Mutational analysis of a nanobody against a Flavobacteriaceae thiol peroxidase

A lysine near the end of the target's last helix is the most distinctive residue of this site, meeting aromatic, amide and acidic side chains of the starting nanobody. The target is a thiol peroxidase from Flavobacteriaceae. All structures and binding outcomes described here come from computation, not from experiment.

Target sequence: MATVVLKSIPVHTFGELPEVGTKAPNFQLVANDLTERTLKSYLGQNVILNVLHSVDTSTCSKSILELNEYAKTIGNVKILCISKDLPFAMRKFMTGKELNYIETLSDYRYSSFGKNYQIEFVDGPLKNLLSRCLIVLGKDGTIQYAEQVYENSDEPDYDSAFKALKQINE

Starting nanobody sequence: QVQLVESGGGLVQAGGSLRLSCAASRSISDFISMGWYRQAPGKQRELVADILRRGKTTYADSVKGRFTIARDNAKNTAYLQMNSLKPEDTAVYYCNAFGGFDGKGELWGQGTQVTVSS

Co-folded model of the target and the binder:
């Protein structure tokens, strides 16, 4: 069980993120076209998992735009934005935006991501939503960086995540 | 077009100090990181230190406690303060910038020689 903070109020997730150096847990997520994606769908490329409460919050939507610019500058990375939003809301968010490095994936159908990564909230006003996390996976699905955002209003450390990505490619 | 120019290398006796500078032709606040690598004759290039644009630093174990990396965004310059130098620190030191614009993920300077005499 991990503790994070919503405006000084402690809230808890089911467990803790998997450890760096281990294989990423599988997931079964729903893309904007209602087809499914698993971890296997992304093996062979470097991936950043950008875990969000929702694409509709101002903090999360800003993070998606910023990550797309990072990925555009760096190259050779796919950003998976994962939340409990329905695919319809995610598709609407993506419409009219040039977010070529972003794919939105929903955990609504199976909750497999929240359960397997253990970062679903078990209490507080965001109960059953996902804790904000930033995770870097190598091409074989090994976790190279893992951050659970402690203060909910803070941004993840994008620079450290992209430095970890650089180190994979060295 | 961004260029990195190192300076401050030279010959110094063991126990001495040098300060390396890396001047960028564009704002260094745009890079995710700036850092220093070194390469001794017959060896592979290795990370010495780097600093993320928000100030987080990383050091090789061999230099920890002796070297300090800093950045000055107003001067578009990264610095490596090298204290308590040892003959083993003799190498060409290269400035590196990561995450820059202009379609390149990584930029390298031309290198500056540091020689530590016993």
């Amino acid at each position: 069980m991990a503790t994070v903070v919503l405006k000084s109020i402690p809230v808890h997730t089911f467990g803790e993120l998997p450890e760096v150096g281990t294989k990423a847990p599988n997931f079964q997520l729903v893309a904007n076209d209602l087809t499914e994606r698993t971890l296997k769908s992304y093996l062979g490329q470097n991936v950043i998992l950008n875990v969000l409460h929702s694409v509709d919050t101002s903090t999360c939507s800003k993070s998606i735009l910023e990550l797309n610019e990072y990925a555009k500058t760096i190259g050779n990375v796919k950003i998976l934005c994962i939340s409990k939003d329905l695919p319809f809301a995610m598709r609407k968010f993506m419409t009219g935006k040039e977010l070529n490095y972003i794919e939105t994936l929903s955990d609504y159908r199976y909750s497999s991501f929240g359960k397997n990564y253990q970062i679903e909230f078990v209490d507080g006003p965001l109960k059953n939503l996902l804790s904000r996390c930033l995770i870097v996976l190598g091409k074989d699905g090994t976790i190279q960086y893992a951050e659970q955002v402690y203060e909910n209003s803070d941004e993840p450390d994008y620079d450290s995540a992209f430095k970890a990505l650089k180190q994979i490619n060295e | 077009q961004v260029q990195l120019v190192e300076s401050g290398g030279g010959l110094v006796q063991a126990g001495g100090s040098l300060r390396l500078s890396c001047a960028a032709s564009r704002s260094i606040s745009d890079f995710i990181s700036m850092g220093w690598y070194r390469q001794a004759p017959g060896k592979q290039r290795e990370l010495v230190a780097d600093i993320l644009r928000r100030g987080k630093t990383t050091y090789a174990d061999s230099v920890k406690g002796r070297f300090t990396i800093a950045r000055d965004n107003a001067k578009n310059t990264a610095y490596l303060q090298m204290n308590s130098l040892k003959p083993e620190d003799t190498a060409v030191y290269y400035c590196n910038a990561f995450g820059g614009f202009d379609g390149k993920g990584e930029l390298w300077g031309q290198g500056t020689q540091v020689t530590v005499s016993s």

Numbering runs sequentially along each chain and follows no antibody scheme. The lysine, target Lys166, contacts binder Tyr37, Asn96, Phe98 and Glu106. Nearby, target Asp159 and Lys163 offer further charges, while Tyr70, Ile74 and Phe162 form a hydrophobic patch bordered by Thr73. Each mutant is made from, and compared with, the running best.

Gly105Pro, in CDR3, is predicted to be helpful, and the mutant becomes the running best. Glycine only grazes target Thr73, whereas proline rests against Ile74. The ring probably adds nonpolar contact and may also stiffen the loop.

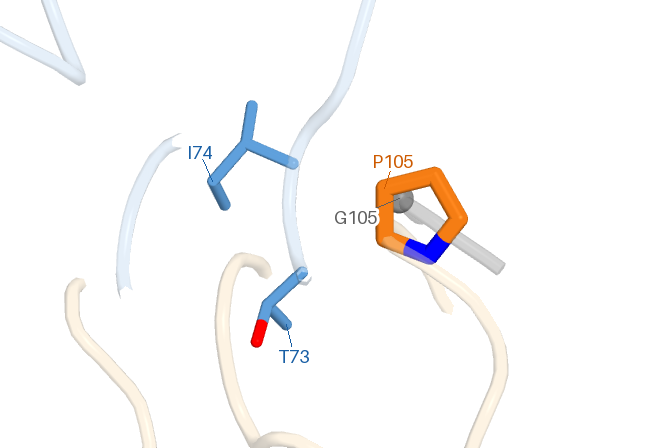
Gly105Pro is shown with the old residue in gray, the new one in orange, and target Thr73 and Ile74 in blue. In every panel, a dashed line is a polar contact in that particular model; the text counts only contacts that most of the models share.

The CDR1 mutant Ile32Thr is expected to be a much weaker binder. Isoleucine lies against target Tyr70 and Asp159, but with threonine the nanobody cannot be placed reliably. A smaller, more polar side chain may cover the aromatic ring poorly.

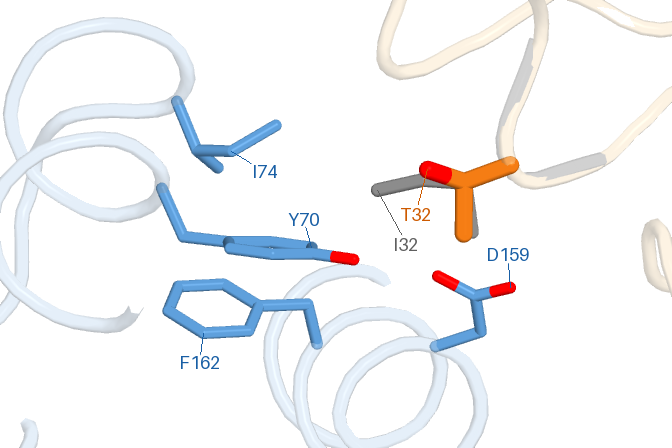
Ile32Thr is overlaid on the earlier pose beside target Tyr70, Ile74, Asp159 and Phe162.

With Phe98Tyr in CDR3, the nanobody is predicted to bind more tightly, and the mutation is carried forward. The ring stays against target Ile74, Phe162 and Lys166, and the new hydroxyl hydrogen-bonds to the Phe162 backbone. Binder Arg54 also gains a salt bridge to target Asp159, so either addition may contribute.

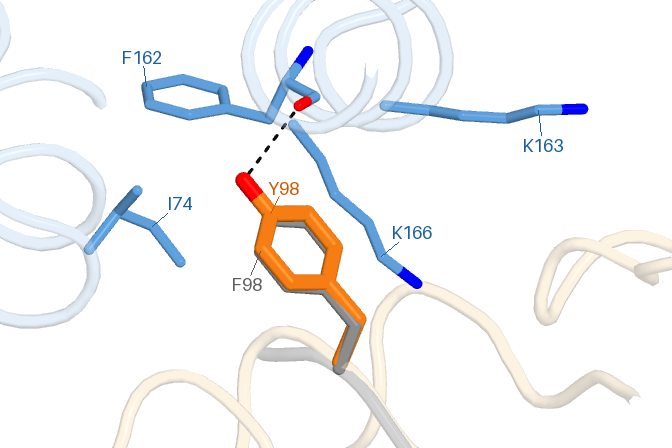
Phe98Tyr is shown with target Ile74, Phe162, Lys163 and Lys166.

Glu106Thr, also in CDR3, is predicted to be harmful. Glutamate forms a salt bridge with target Lys166 despite lying near the like-charged Glu170. Threonine makes no lasting contact, and binder Asp50 loses its packing against target Lys163. The salt bridge seems to be worth more than any relief from repulsion.

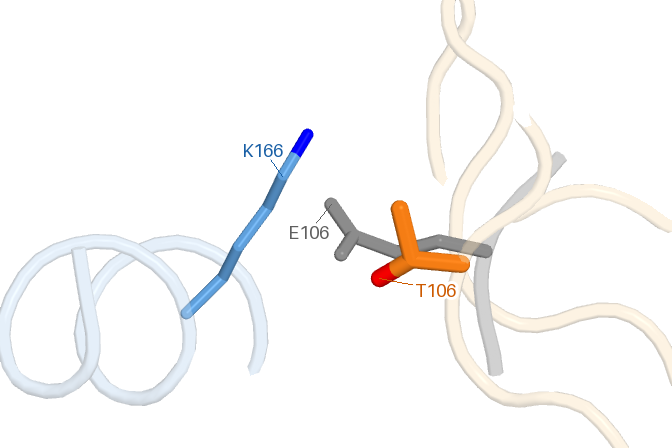
Glu106Thr is shown beside target Lys166.

The Ile32Arg mutant is predicted to bind much more weakly. Isoleucine's contacts with target Tyr70, Asp159 and Phe162 give way to an uncertain binding geometry. Although Asp159 offers an opposite charge, a long, charged side chain probably fits this largely nonpolar spot badly.

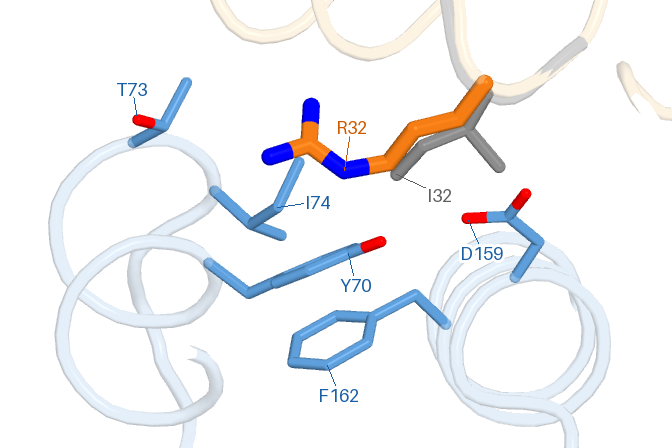
Ile32Arg is overlaid on the earlier pose near target Tyr70, Ile74, Asp159 and Phe162.

Thr58Trp, in CDR2, is expected to give a weaker binder. Threonine hydrogen-bonds to target Lys163, which tryptophan merely brushes. Binder Glu106 gains packing against target Lys166, but this apparently does not make up for the lost polar contact.

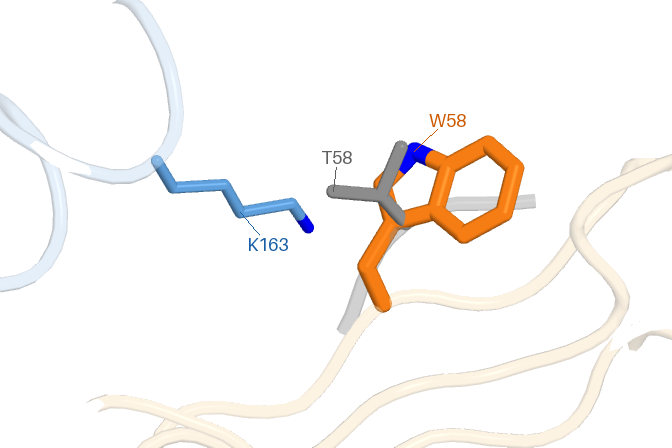
Thr58Trp is shown beside target Lys163.

Arg53Gln, in the same loop, is predicted to be very harmful. Arginine hydrogen-bonds to target Tyr70 and lies along Asp159, with which it forms a salt bridge. The mutant has no dependable placement, plausibly because glutamine is shorter and uncharged.

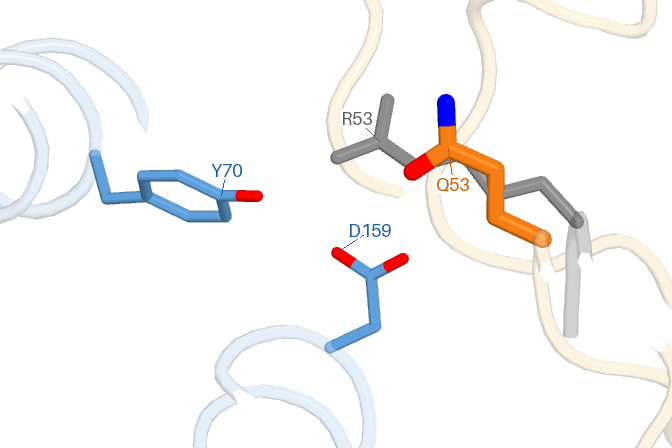
Arg53Gln is overlaid on the earlier pose with target Tyr70 and Asp159.

The mutant combining Arg54Lys, Tyr98Phe and Gly100Asn is expected to be a stronger binder and becomes the running best. Where Gly100 hardly reaches target Thr73, asparagine packs against it and forms a hydrogen bond. Binder Pro105 and Glu106 also gain packing against target Thr73 and Lys166, respectively. Against these gains, Lys54 gives up the salt bridge to target Asp159, and Phe98 keeps its ring contacts but loses the backbone hydrogen bond. A closer fit around Thr73 may outweigh the losses, though no single mutation can be credited.

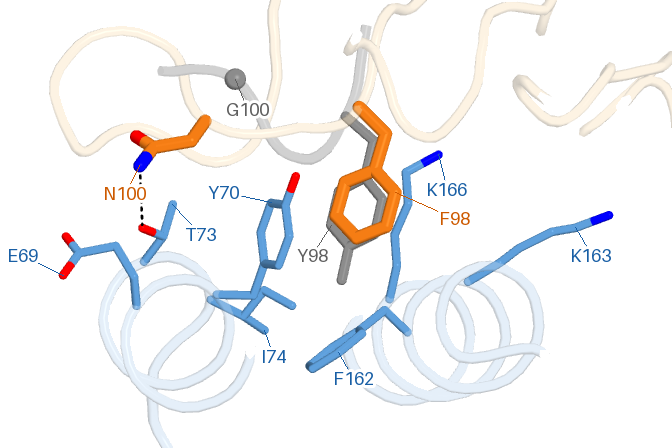
Tyr98Phe and Gly100Asn are shown with target residues including Thr73, Ile74, Phe162 and Lys166.

With Arg53Lys, the nanobody is predicted to bind far more weakly. Lysine retains both the packing and the salt bridge with target Asp159, so the local contacts do not explain the drop. Binder Asn100 does lose its hydrogen bond to target Thr73, which may reflect a shift in how the nanobody sits.

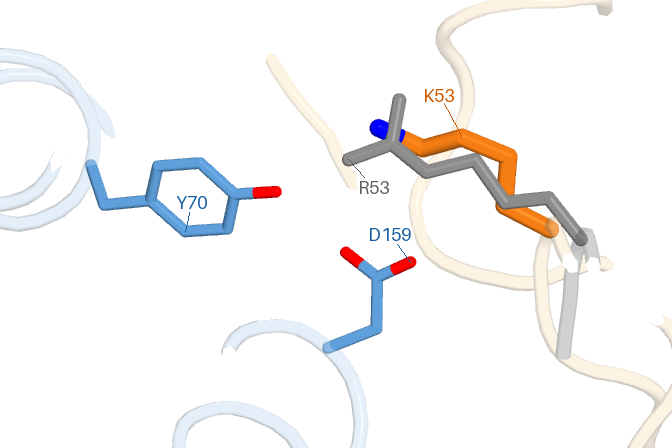
Arg53Lys is shown with target Tyr70 and Asp159.

The Arg53Glu mutant is expected to be a much weaker binder. Arginine's pairing with target Asp159 is removed, and no reliable complex emerges. Repulsion between the two carboxylates is a likely factor, on top of the loss of arginine itself.

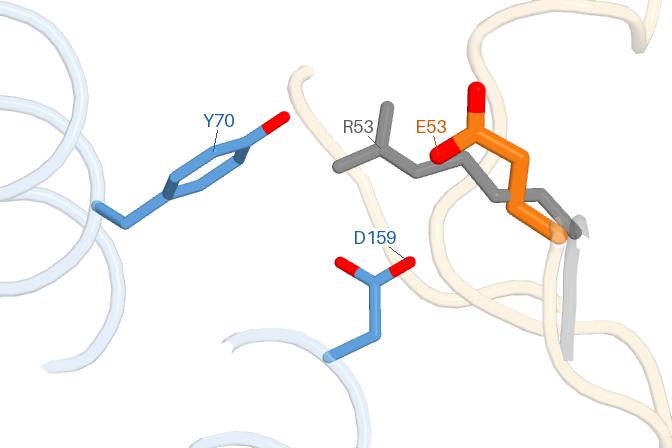
Arg53Glu is overlaid on the earlier pose beside target Tyr70 and Asp159.

Asp50Tyr, in CDR2, is predicted to be strongly harmful. Aspartate sits against target Lys163 in a salt bridge, while the tyrosine mutant finds no well-defined position on the target. Lost charge and added bulk could both be responsible.

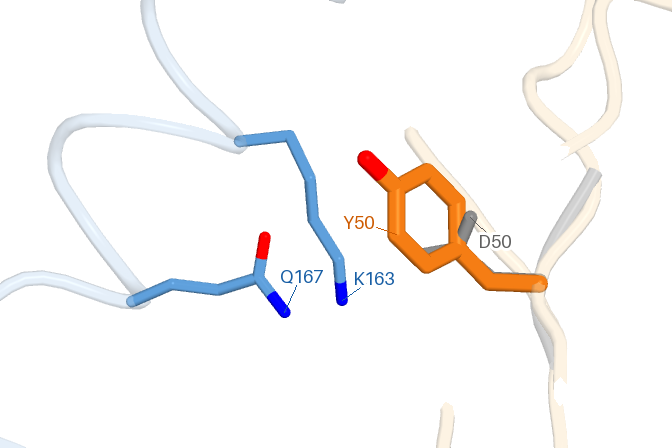
Asp50Tyr is shown with target Lys163 and Gln167.

Much weaker binding is predicted for Arg53His. The complex becomes uncertain once arginine no longer meets target Asp159. Histidine, short and mostly neutral, probably cannot reproduce that salt bridge.

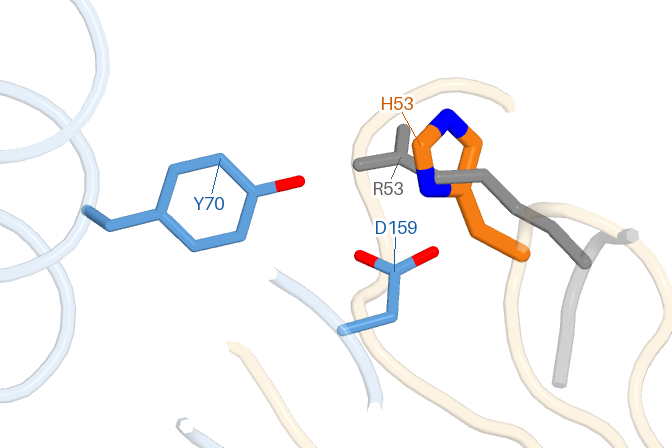
Arg53His is shown near target Tyr70 and Asp159.

Together, Asn100His, Pro105Gly and Glu106Ser are predicted to be very harmful. His100 touches target Thr73 without the hydrogen bond, Gly105 gives up proline's packing against Thr73 and Ile74, and Ser106 leaves only a glancing contact in place of the salt bridge to Lys166. The individual effects cannot be separated, but the result agrees with the earlier single mutants at binder positions 105 and 106.

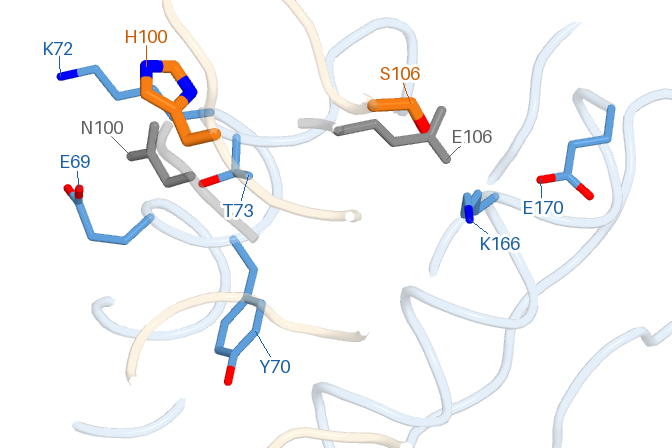
Asn100His and Glu106Ser are shown with target residues including Thr73, Lys166 and Glu170.

Ile32Leu is expected to give a far weaker binder. Isoleucine fits against target Tyr70 and Asp159, yet its equally hydrophobic isomer yields no trustworthy placement. Alongside the threonine and arginine results, this suggests that the position depends on shape as well as nonpolar character.

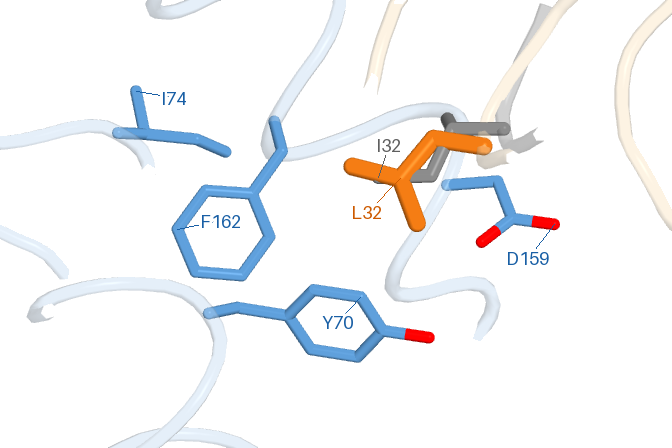
Ile32Leu is shown with target Tyr70, Ile74, Asp159 and Phe162.

The CDR3 mutant Lys104Tyr is predicted to bind much more weakly. Lysine only skims target Thr73 and tyrosine makes no persistent contact, so little changes directly. However, binder Asn100 loses its hydrogen bond to Thr73 and Pro105 its packing there, suggesting that the mutation disturbs the loop.

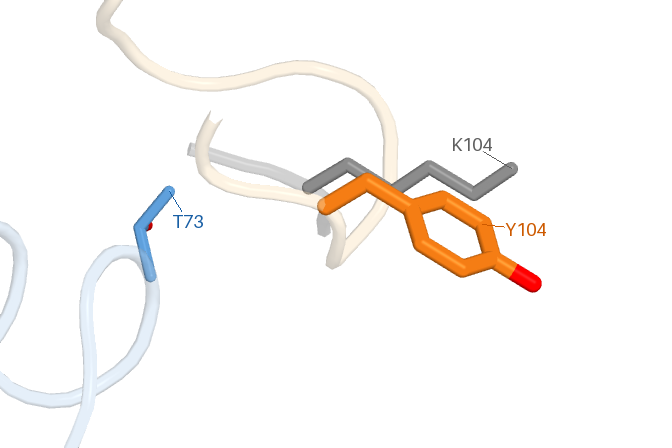
Lys104Tyr is shown beside target Thr73.

Combining Thr58Trp, Asn100His and Glu106Gln is expected to produce a much weaker binder. Trp58 loses the hydrogen bond to target Lys163, and Gln106 stays against Lys166 without a salt bridge. Here His100 preserves both the packing and the hydrogen bond with target Thr73. The losses at the lysines are therefore a plausible cause, although this mutant does not isolate them.

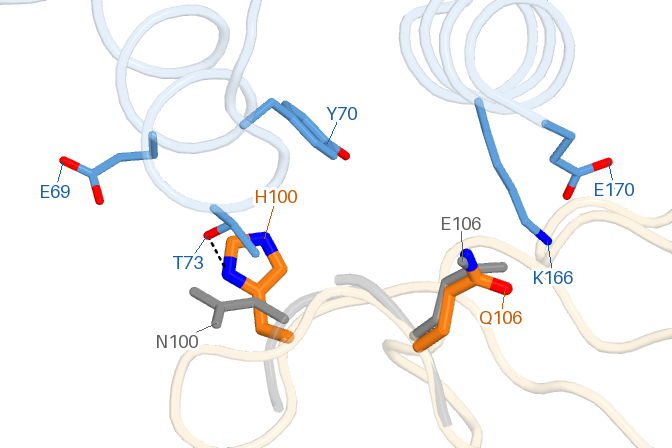
Asn100His and Glu106Gln are shown with target residues including Thr73, Lys166 and Glu170.

The mutant carrying Arg53His, Thr58Tyr and Gly103Ser is predicted to bind far more weakly. The original residues supply a salt bridge to target Asp159, a hydrogen bond to Lys163 and a faint contact with Thr73, respectively, and without them no convincing complex forms. Arg53His has a similar effect alone, so little can be inferred about the other mutations.

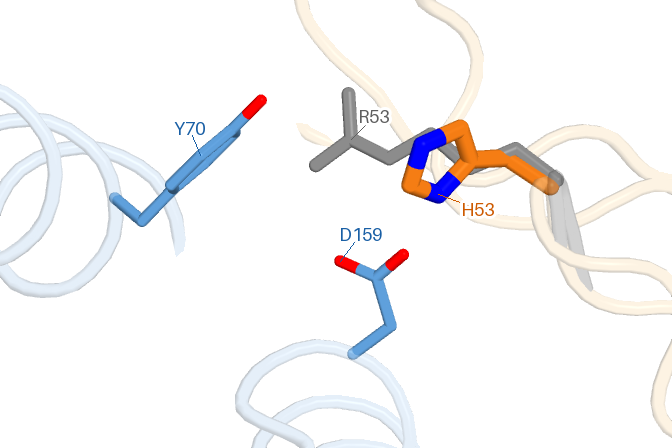
Arg53His from the combined mutant is overlaid on the earlier pose with target Tyr70 and Asp159.

The best design overall carries Arg54Lys, Gly100Asn and Gly105Pro, with position 98 back at phenylalanine. Its interface is modelled with confidence, and it is predicted to bind much more tightly than the starting nanobody.

Final nanobody sequence: QVQLVESGGGLVQAGGSLRLSCAASRSISDFISMGWYRQAPGKQRELVADILRKGKTTYADSVKGRFTIARDNAKNTAYLQMNSLKPEDTAVYYCNAFGNFDGKPELWGQGTQVTVSS

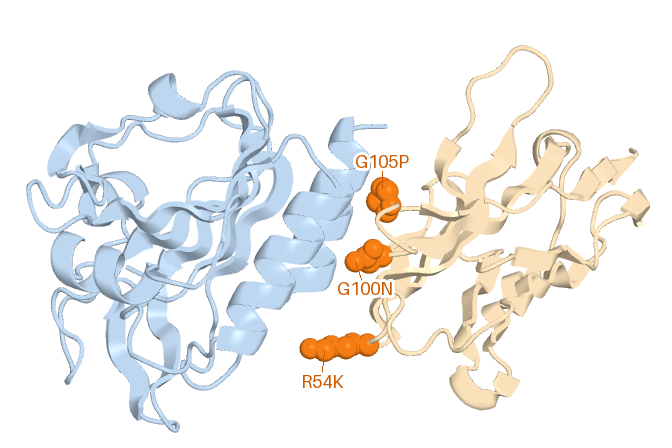
The final complex is shown with the target in pale blue, the binder in pale orange, and side chains that differ from the start as orange spheres.

The predictions favor a binder that complements the charges along the target's last helix. Binder Arg53 pairs with target Asp159, Asp50 and Thr58 meet Lys163, and Glu106 pairs with Lys166. Binder Tyr37 and Asn96 add hydrogen bonds to Lys166 and Leu52 packs along the helix, though these positions are not varied. The hydrophobic patch is best served by isoleucine at binder position 32, proline at 105 and an aromatic ring at 98, where tyrosine is favored as a single mutation even though the best design has phenylalanine. Asparagine at 100 appears to suit target Thr73.

The predictions argue against replacing binder Ile32 or Arg53, even with their closest chemical relatives, and against removing the negative charge at 50 or 106. They also disfavor bulky aromatics at 50, 58 and 104, the last of which seems to matter through its loop neighbours rather than through any contact of its own.